User: The target is a RidA family protein from Catenulispora.

Target sequence: MTDDRLTLLNPPGLHPTSGYAHVTIAPAGRTAHLAGLCPLDADEKVVGPDLDTQIDQLVANALTILRASGATPHDVVRSVIYVVSDQSAVLAAAWDRLTASELGPAFRTASTLLGVAALGYGGQLIEVDLTAALEG

Starting antibody Fv: VH: QVQLKESGPDLVQPSQTLSLTCTVSGFSLTAHMVHWVRQPPGKGLEWVGTLLFFGSTIYNSALKSRLSISRDTSKNQVFLKLSSLETEDTAMYYCTRQGQGNRGRGGLDYWGQGTSVTVSS VL: DIQMTQTTSSLSASLGDRVTFSCRASQDIWDYLNWYQQKPDGTVKLLIFYASKLQSGVPSRFSGSGSGTDYSLTIANLEQEDFATYFCQQNYKAPLTFGSGTKLEIK

Modelled complex:
């Protein structure tokens, strides 16, 4: 099973996590660094306008790029999630939708969830940065 | 020890609203997803809906228009409300948690005993 | 939606036998396949997760195998407490779906 390559550590004495791990240790090897995943369609248009629709498009894009890299969501060692909001409830809802999606296994590892004032495309509400450890 | 226990009425009438409570102990509702699963008499298990880490929900599409799942994390409780009841909603109702694991999505590792609900005039 | 198919509704076996249960998914579920035991009193217990990982506290006579769309549960050396109904379930993506179950009956 591919998930035996990663070591996930949740040291005693730290808070229980909500699906992620406190530490991820990857084996030596090749690393795929994905460019920021955006909720764009094939014509470079932000889908939406709502956050949930943007998350779903972003998930589809992430799966495409991971597969092209020879990776699966299980290979993701680190994620950073940027949401346009100053409300922690909106960030929490984004986490829930991402973890419930087909990309969900990517978020079992070390992760950072941030609210931001704006992202690079007009109307863009979410961006995700993924790093994956490749076999061989 | 991890426990889940369902409670609520055992007999309700058509068109009424079913309200069930799942009381959990031994784990945090922000560390585990909780699911409602039902089983009509003599039939298989049917997923009703999921309460996610931070209170978002996913519902069985066949039930979505009548279904609400919510929680009170301070009381360690998850709630199910199913409105406009029909006799076909007669079932054993379970709450169950999703296990954590080194691999993300574990199985449904702890189940309540279930609570029997009969929808009948 | 991902359909989970258990075509055999019941199996008969004797104490000490080896039995195998089959489960098929309508698409690849990437080993996100779980097996449950349901006793006649309605109690449900996780046996196997991730297709082949044994849940803590479950006897080693239970094992799971398979990949892609085809999965199996095997019980070696059947004991009296093993006569129950067995369900497979996928949690690759929502909606979560269960097989219809296979009842194991004493011969």
């Amino acid at each position: 099973m591919t998930d035996d390559r990663l070591t996930l550590l949740n040291p005693p004495g730290l808070h229980p996590t909500s699906g992620y791990a406190h530490v991820t240790i990857a084996p030596a090897g090749r690393t795929a660094h994905l460019a920021g995943l955006c909720p764009l369609d094939a014509d470079e248009k932000v889908v939406g306008p709502d956050l949930d629709t943007q998350i779903d498009q972003l998930v589809a894009n992430a799966l495409t790029i991971l597969r092209a890299s020879g990776a699966t969501p299980h290979d993701v060692v680190r994620s950073v999630i940027y949401v346009v909001s100053d409300q922690s409830a909106v960030l929490a809802a984004a986490w829930d939708r991402l973890t419930a999606s087909e990309l969900g296994p990517a978020f079992r590892t070390a992760s950072t969830l941030l609210g931001v004032a704006a992202l690079g495309y007009g109307g863009q509400l979410i961006e995700v940065d993924l790093t994956a450890a490749l076999e061989g | 020890q991890v426990q889940l226990k369902e409670s609520g009425p055992d007999l309700v009438q058509p068109s009424q609203t079913l309200s069930l409570t799942c009381t959990v102990s031994g784990f945090s509702l922000t560390a585990h997803m909780v699911h409602w699963v039902r089983q009509p008499p003599g039939k298989g298990l049917e997923w009703v809906g999921t309460l996610l880490f931070f209170g978002s929900t996913i519902y069985n599409s066949a039930l979505k228009s009548r279904l609400s799942i919510s929680r009170d994390t301070s009381k360690n409780q998850v709630f199910l409300k199913l409105s406009s009841l029909e006799t076909e909603d007669t079932a054993m109702y379970y709450c169950t948690r999703q296990g954590q694991g080194n691999r993300g999505r574990g199985g449904l590792d702890y189940w309540g005993q279930g609570t029997s609900v009969t929808v009948s005039s | 939606d991902i359909q989970m198919t258990q075509t055999t509704s019941s199996l008969s076996a004797s104490l000490g036998d080896r039995v195998t249960f089959s489960c098929r998914a309508s698409q690849d579920i990437w080993d996100y396949l779980n097996w449950y035991q349901q006793k006649p009193d309605g109690t449900v217990k996780l046996l196997i997760f991730y297709a082949s990982k044994l849940q803590s506290g479950v006897p080693s006579r239970f094992s799971g195998s398979g990949s892609g769309t085809d999965y199996s549960l095997t019980i070696a050396n059947l004991e009296q407490e093993d006569f129950a109904t067995y369900f497979c379930q996928q949690n690759y993506k929502a909606p979560l779906t269960f097989g219809s179950g296979t009842k194991l009956e004493i011969k």

Model: All the structures and binding effects described here are computed predictions, not laboratory measurements.

User: Numbering each chain sequentially, what does VL Y50I do in the first round?

Model: Y50, in CDR-L2, has no stable contact with the target. The edit is predicted to be damaging, so the starting design remains the incumbent. Isoleucine makes no stable contact either, which leaves the loss unexplained.

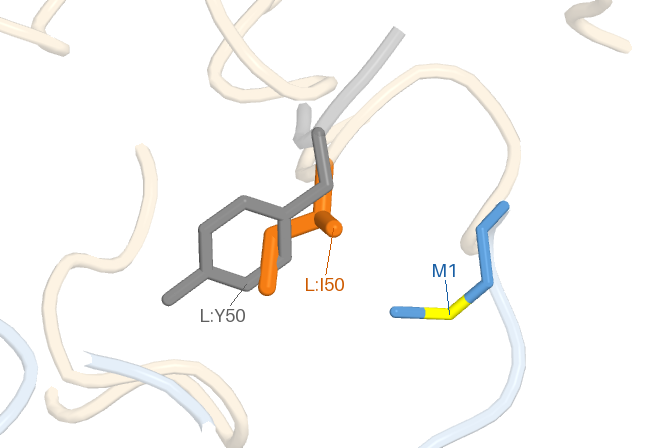
VL Y50I near target M1, with the old side chain gray, the new one orange and target residues blue. Each close-up shows one of several predicted models, with close polar atoms joined by dashes; the text goes by what most predictions agree on, which may be fewer bonds.

User: What about VH R105L, in CDR-H3?

Model: R105 hydrogen-bonds to the backbone of target T99, A100 and S101, where a helix ends. The result is a large predicted loss, with no reliable binding pose. Arginine probably caps the helix's exposed carbonyls, which leucine's hydrocarbon side chain cannot do.

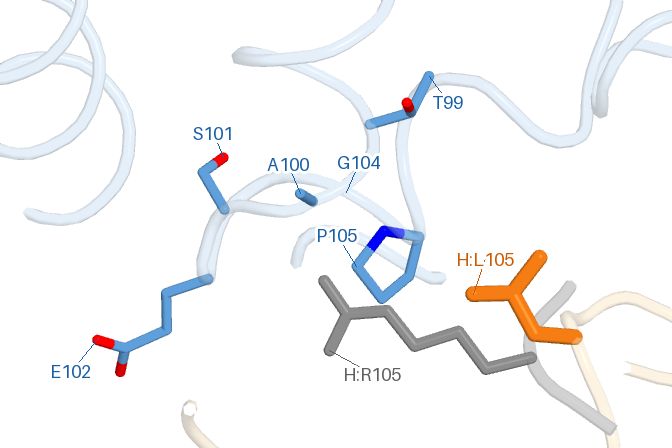
VH R105L, overlaid on the incumbent's pose, beside target T99, A100 and S101.

User: And VH F53K, in CDR-H2?

Model: F53 rests against target S18, G19 and T99, and its backbone hydrogen-bonds to target D96. The calculation disfavors the edit. Lysine keeps that bond and adds a salt bridge to D96, but the pose shifts: VH T30 loses its bond to target S18, and VH L52 leaves target D96 and A100 for R97. The charge pair apparently cannot make up for the ring's packing.

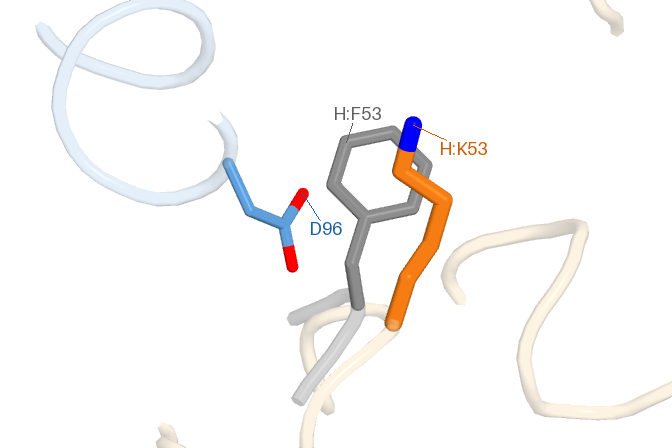
VH F53K at target D96, with the old binder overlaid on the new pose.

User: How does the neighboring VH F54V fare?

Model: F54 lies against target S18, A92, W95 and D96, with a backbone hydrogen bond to D96. Valine is predicted to be severely harmful, and the model finds no dependable pose. It is likely too short to span the space between the target's helix and its S18 loop.

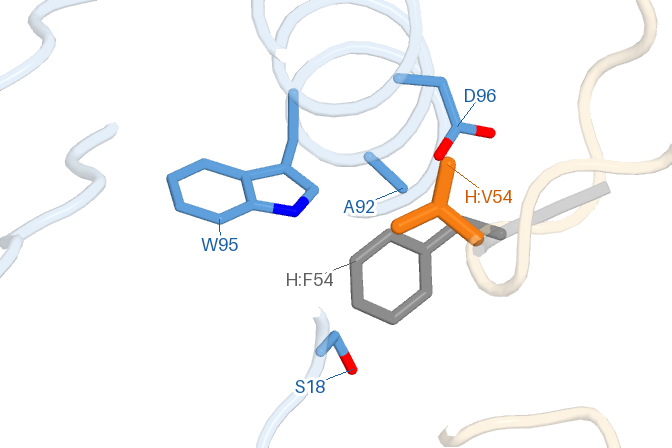
VH F54V, overlaid on the incumbent's pose, among target S18, A92, W95 and D96.

User: What happens with VH R105F?

Model: This replaces the arginine bonded to the backbone of target T99, A100 and S101. It is computed to be very unfavorable, leaving the pose uncertain. Phenylalanine offers bulk but, like leucine, no side-chain hydrogen-bond donor, suggesting that the site needs polar bonding.

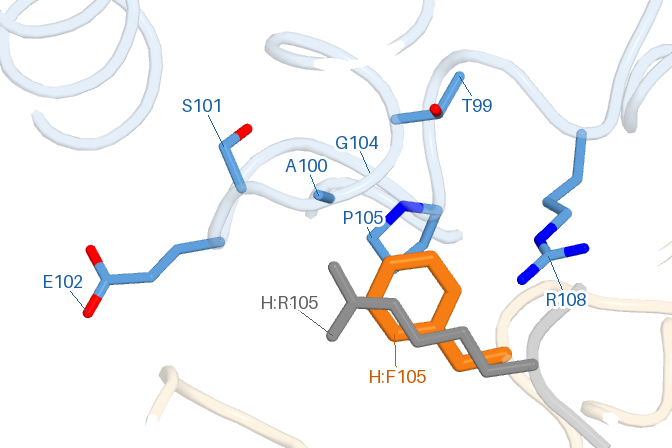
VH R105F near target T99, A100, S101 and P105.

User: And VH F54T?

Model: The ring touching target S18, A92, W95 and D96 gives way to a small polar group. The calculation strongly disfavors this and settles on no convincing pose. Threonine is about valine's size, so both probably leave the same gap.

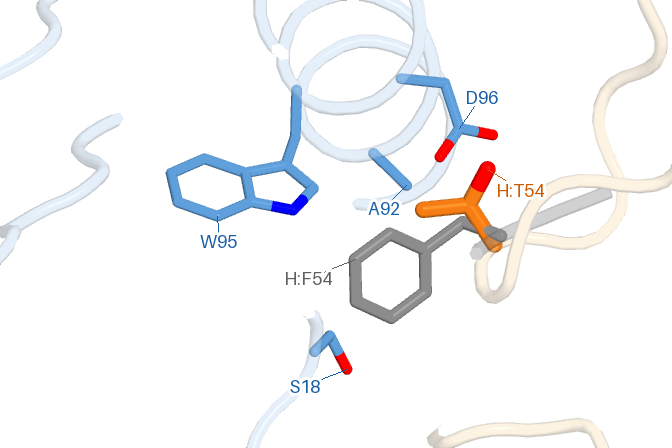
VH F54T, overlaid on the incumbent's pose, among target S18, A92, W95 and D96.

User: What does VL K53L do?

Model: This CDR-L2 lysine has no persistent target contact. Leucine is predicted to be highly damaging, with no trustworthy pose. The contacts do not explain it, though the positive charge may suit the target's acidic N-terminus nearby.

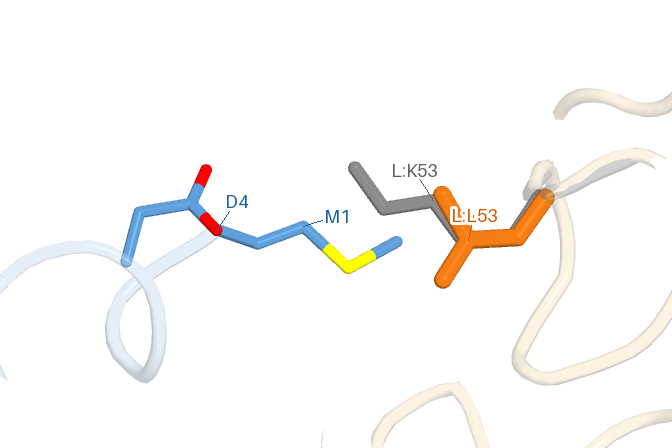
VL K53L, overlaid on the incumbent's pose, near target M1 and D4.

User: How about VL P95R, in CDR-L3?

Model: P95 makes no lasting contact with the target. The edit is a predicted gain and joins the incumbent. Arginine makes none either, but VL A94 now meets target A100, while VL Y32 loses its packing against target H74 and VL Y92 its hydrogen bond to target E102. Replacing the rigid proline may let the loop settle differently.

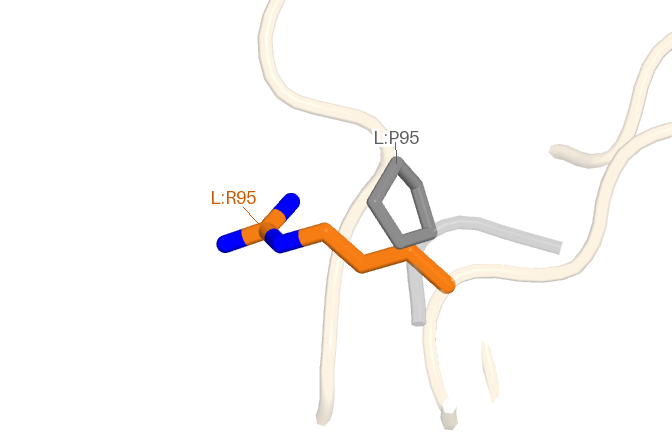
VL P95R, with no target residue close enough to draw.

User: And VH M33F, in CDR-H1?

Model: M33 only grazes target T99. Phenylalanine is predicted to be advantageous and is carried forward. It sits against T99, and VH R105 gains a hydrogen bond to the backbone of target A100. The rigid ring plausibly fills space beside the helix better than flexible methionine.

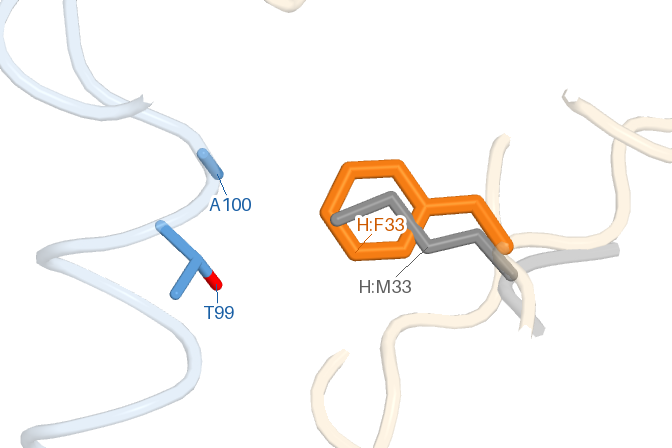
VH M33F beside target T99 and A100.

User: What comes of VH S56K, in CDR-H2?

Model: S56 nestles against target D96, hydrogen-bonding through both backbone and side chain. The predicted loss is large, and no pose is reliable. Although lysine complements aspartate's charge, it is probably too long to reproduce serine's close fit.

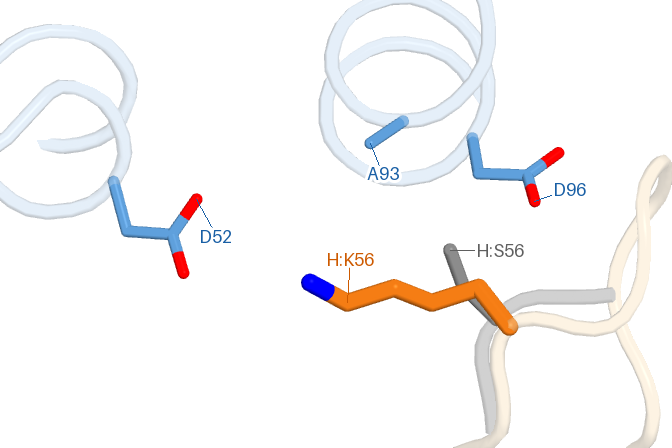
VH S56K, overlaid on the incumbent's pose, near target D52, A93 and D96.

User: What about VH F53I?

Model: F53 touches target S18, G19 and T99 and bonds to D96 through its backbone. Isoleucine is computed to be strongly unfavorable. It retains S18 and the backbone bond but loses G19 and T99, while bonds from VH T30 to target S18 and VH R103 to target T2 disappear. Together with lysine, this suggests that the ring's broad shape matters, beyond hydrophobicity.

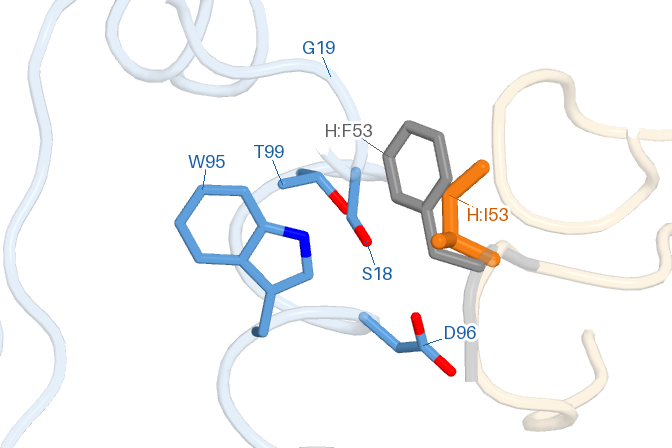
VH F53I among target S18, G19, W95, D96 and T99.

User: And VL K53R?

Model: In the present incumbent, K53 brushes target M1 and D3. Arginine is predicted to be tolerated, with essentially no change, and lysine stays. The new side chain skims target T2 and D4, and VH R103 loses its bond to T2's backbone. The contrast with leucine fits a preference for positive charge here.

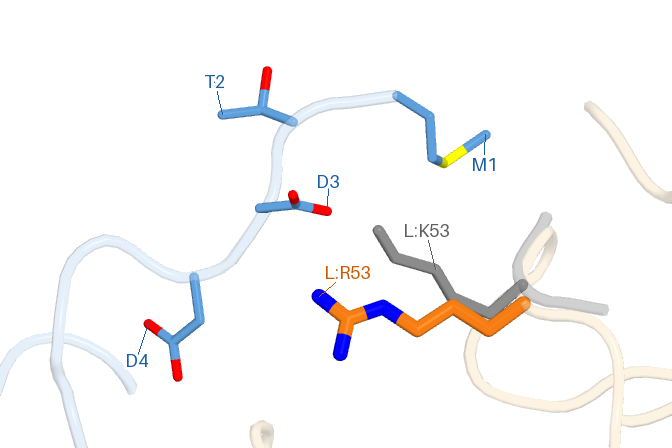
VL K53R near target M1, T2, D3 and D4.

User: How does VH L52D fare, in CDR-H2?

Model: L52 leans on target D96 and A100. Aspartate is predicted to be very harmful, and no clear pose emerges. It likely both removes nonpolar packing and repels D96.

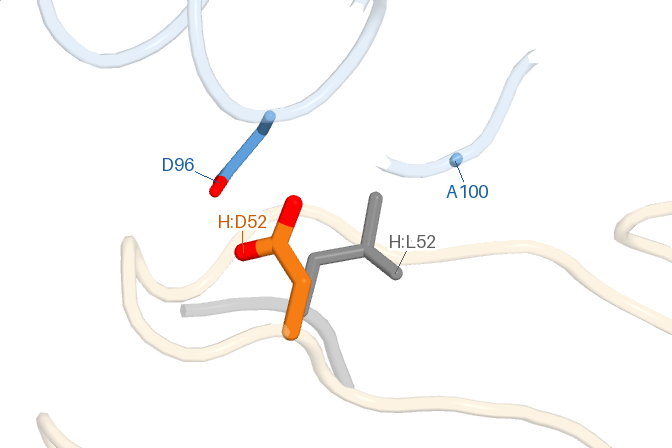
VH L52D, overlaid on the incumbent's pose, beside target D96 and A100.

User: What does VH Q100L do, in CDR-H3?

Model: Q100 hydrogen-bonds to target T17's backbone in the starting design, but hardly reaches T17 in the incumbent. The calculation favors the edit, which is kept. Leucine has no consistent target contact, and VH R103 loses its bond to target T2, so the contacts do not account for the gain.

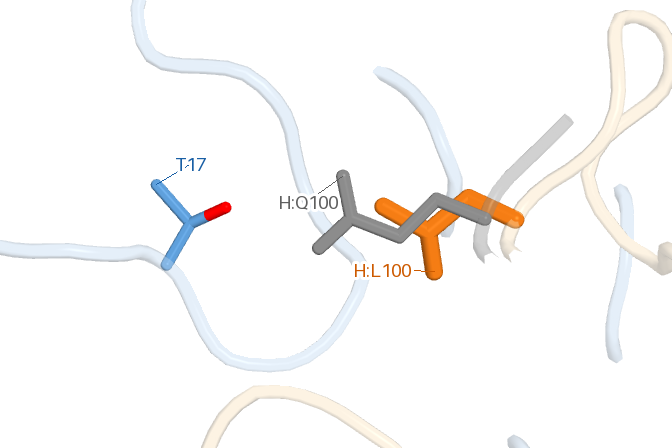
VH Q100L near target T17.

User: And VL Y50G?

Model: Y50 now lightly touches target H74. Glycine brings a predicted loss. It only grazes target M1, VH R103 loses a bond to target D3's backbone, and VL Y92 trades its hydrogen bond to target R67 for one to E102. Given isoleucine's result too, the tyrosine may support neighboring loops.

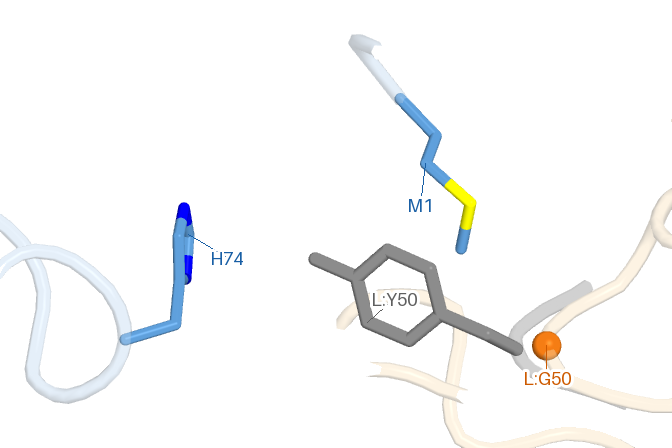
VL Y50G near target M1 and H74.

User: What about VH A31L, in CDR-H1?

Model: A31 makes only glancing contact with target T17 and S18. Leucine is computed to be unfavorable. It gains packing against target P16 and T17, but VH F53 loses target W95 and VL Y92 its bond to target R67. The extra bulk may nudge the antibody out of its fit.

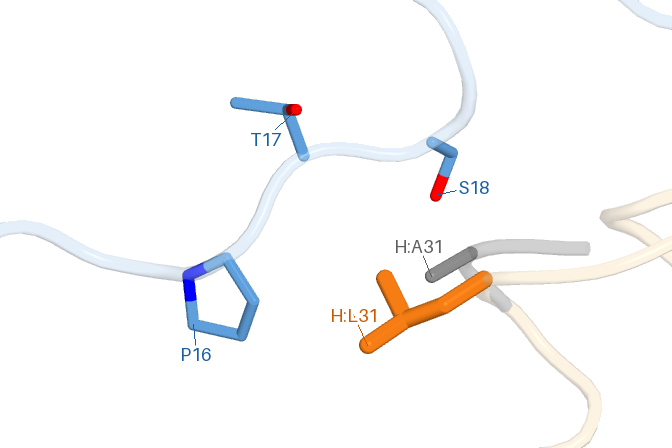
VH A31L beside target P16, T17 and S18.

User: And VH F54W?

Model: This enlarges the ring lying against target S18, A92, W95 and D96. Tryptophan is predicted to be severely damaging, without a credible pose. Since smaller residues also fare badly, the site seems closely matched to phenylalanine.

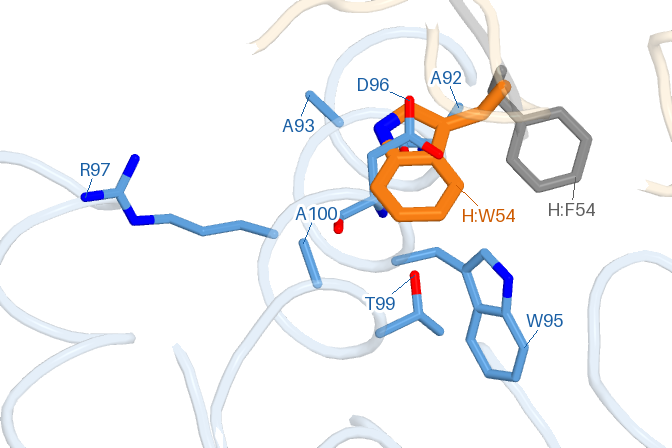
VH F54W, overlaid on the incumbent's pose, near target A92, W95 and D96.

User: Which design comes out best, and what does this target want?

Model: The best carries VL P95R, VH M33F and VH Q100L, a large predicted gain over the start, with a confidently modelled interface.

Final sequence: VH: QVQLKESGPDLVQPSQTLSLTCTVSGFSLTAHFVHWVRQPPGKGLEWVGTLLFFGSTIYNSALKSRLSISRDTSKNQVFLKLSSLETEDTAMYYCTRQGLGNRGRGGLDYWGQGTSVTVSS VL: DIQMTQTTSSLSASLGDRVTFSCRASQDIWDYLNWYQQKPDGTVKLLIFYASKLQSGVPSRFSGSGSGTDYSLTIANLEQEDFATYFCQQNYKARLTFGSGTKLEIK

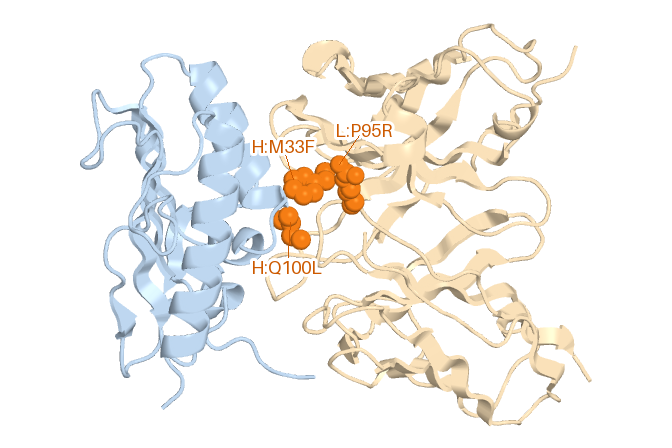
The final complex, with the target pale blue, the binder pale orange and the changed side chains as orange spheres.

The predictions favor a close grip on the target's helix from A92 to A100 and the adjacent S18 loop. That means phenylalanine at VH 33, 53 and 54, nonpolar leucine at VH 52, small serine at VH 56 bonding to target D96, and arginine at VH 105 bonding to the backbone at the helix's end.

At the edges, they favor a small residue at VH 31, tyrosine at VL 50, and lysine or arginine at VL 53, where lysine ends up bonded to target T2. VL R95 and VH L100 are predicted to be helpful without steady contacts of their own.

The calculation disfavors resizing VH F54, removing the ring of VH F53, making VH R105 or VL K53 hydrophobic, and placing charges beside target D96 at the expense of a snug fit, even when the charge is complementary.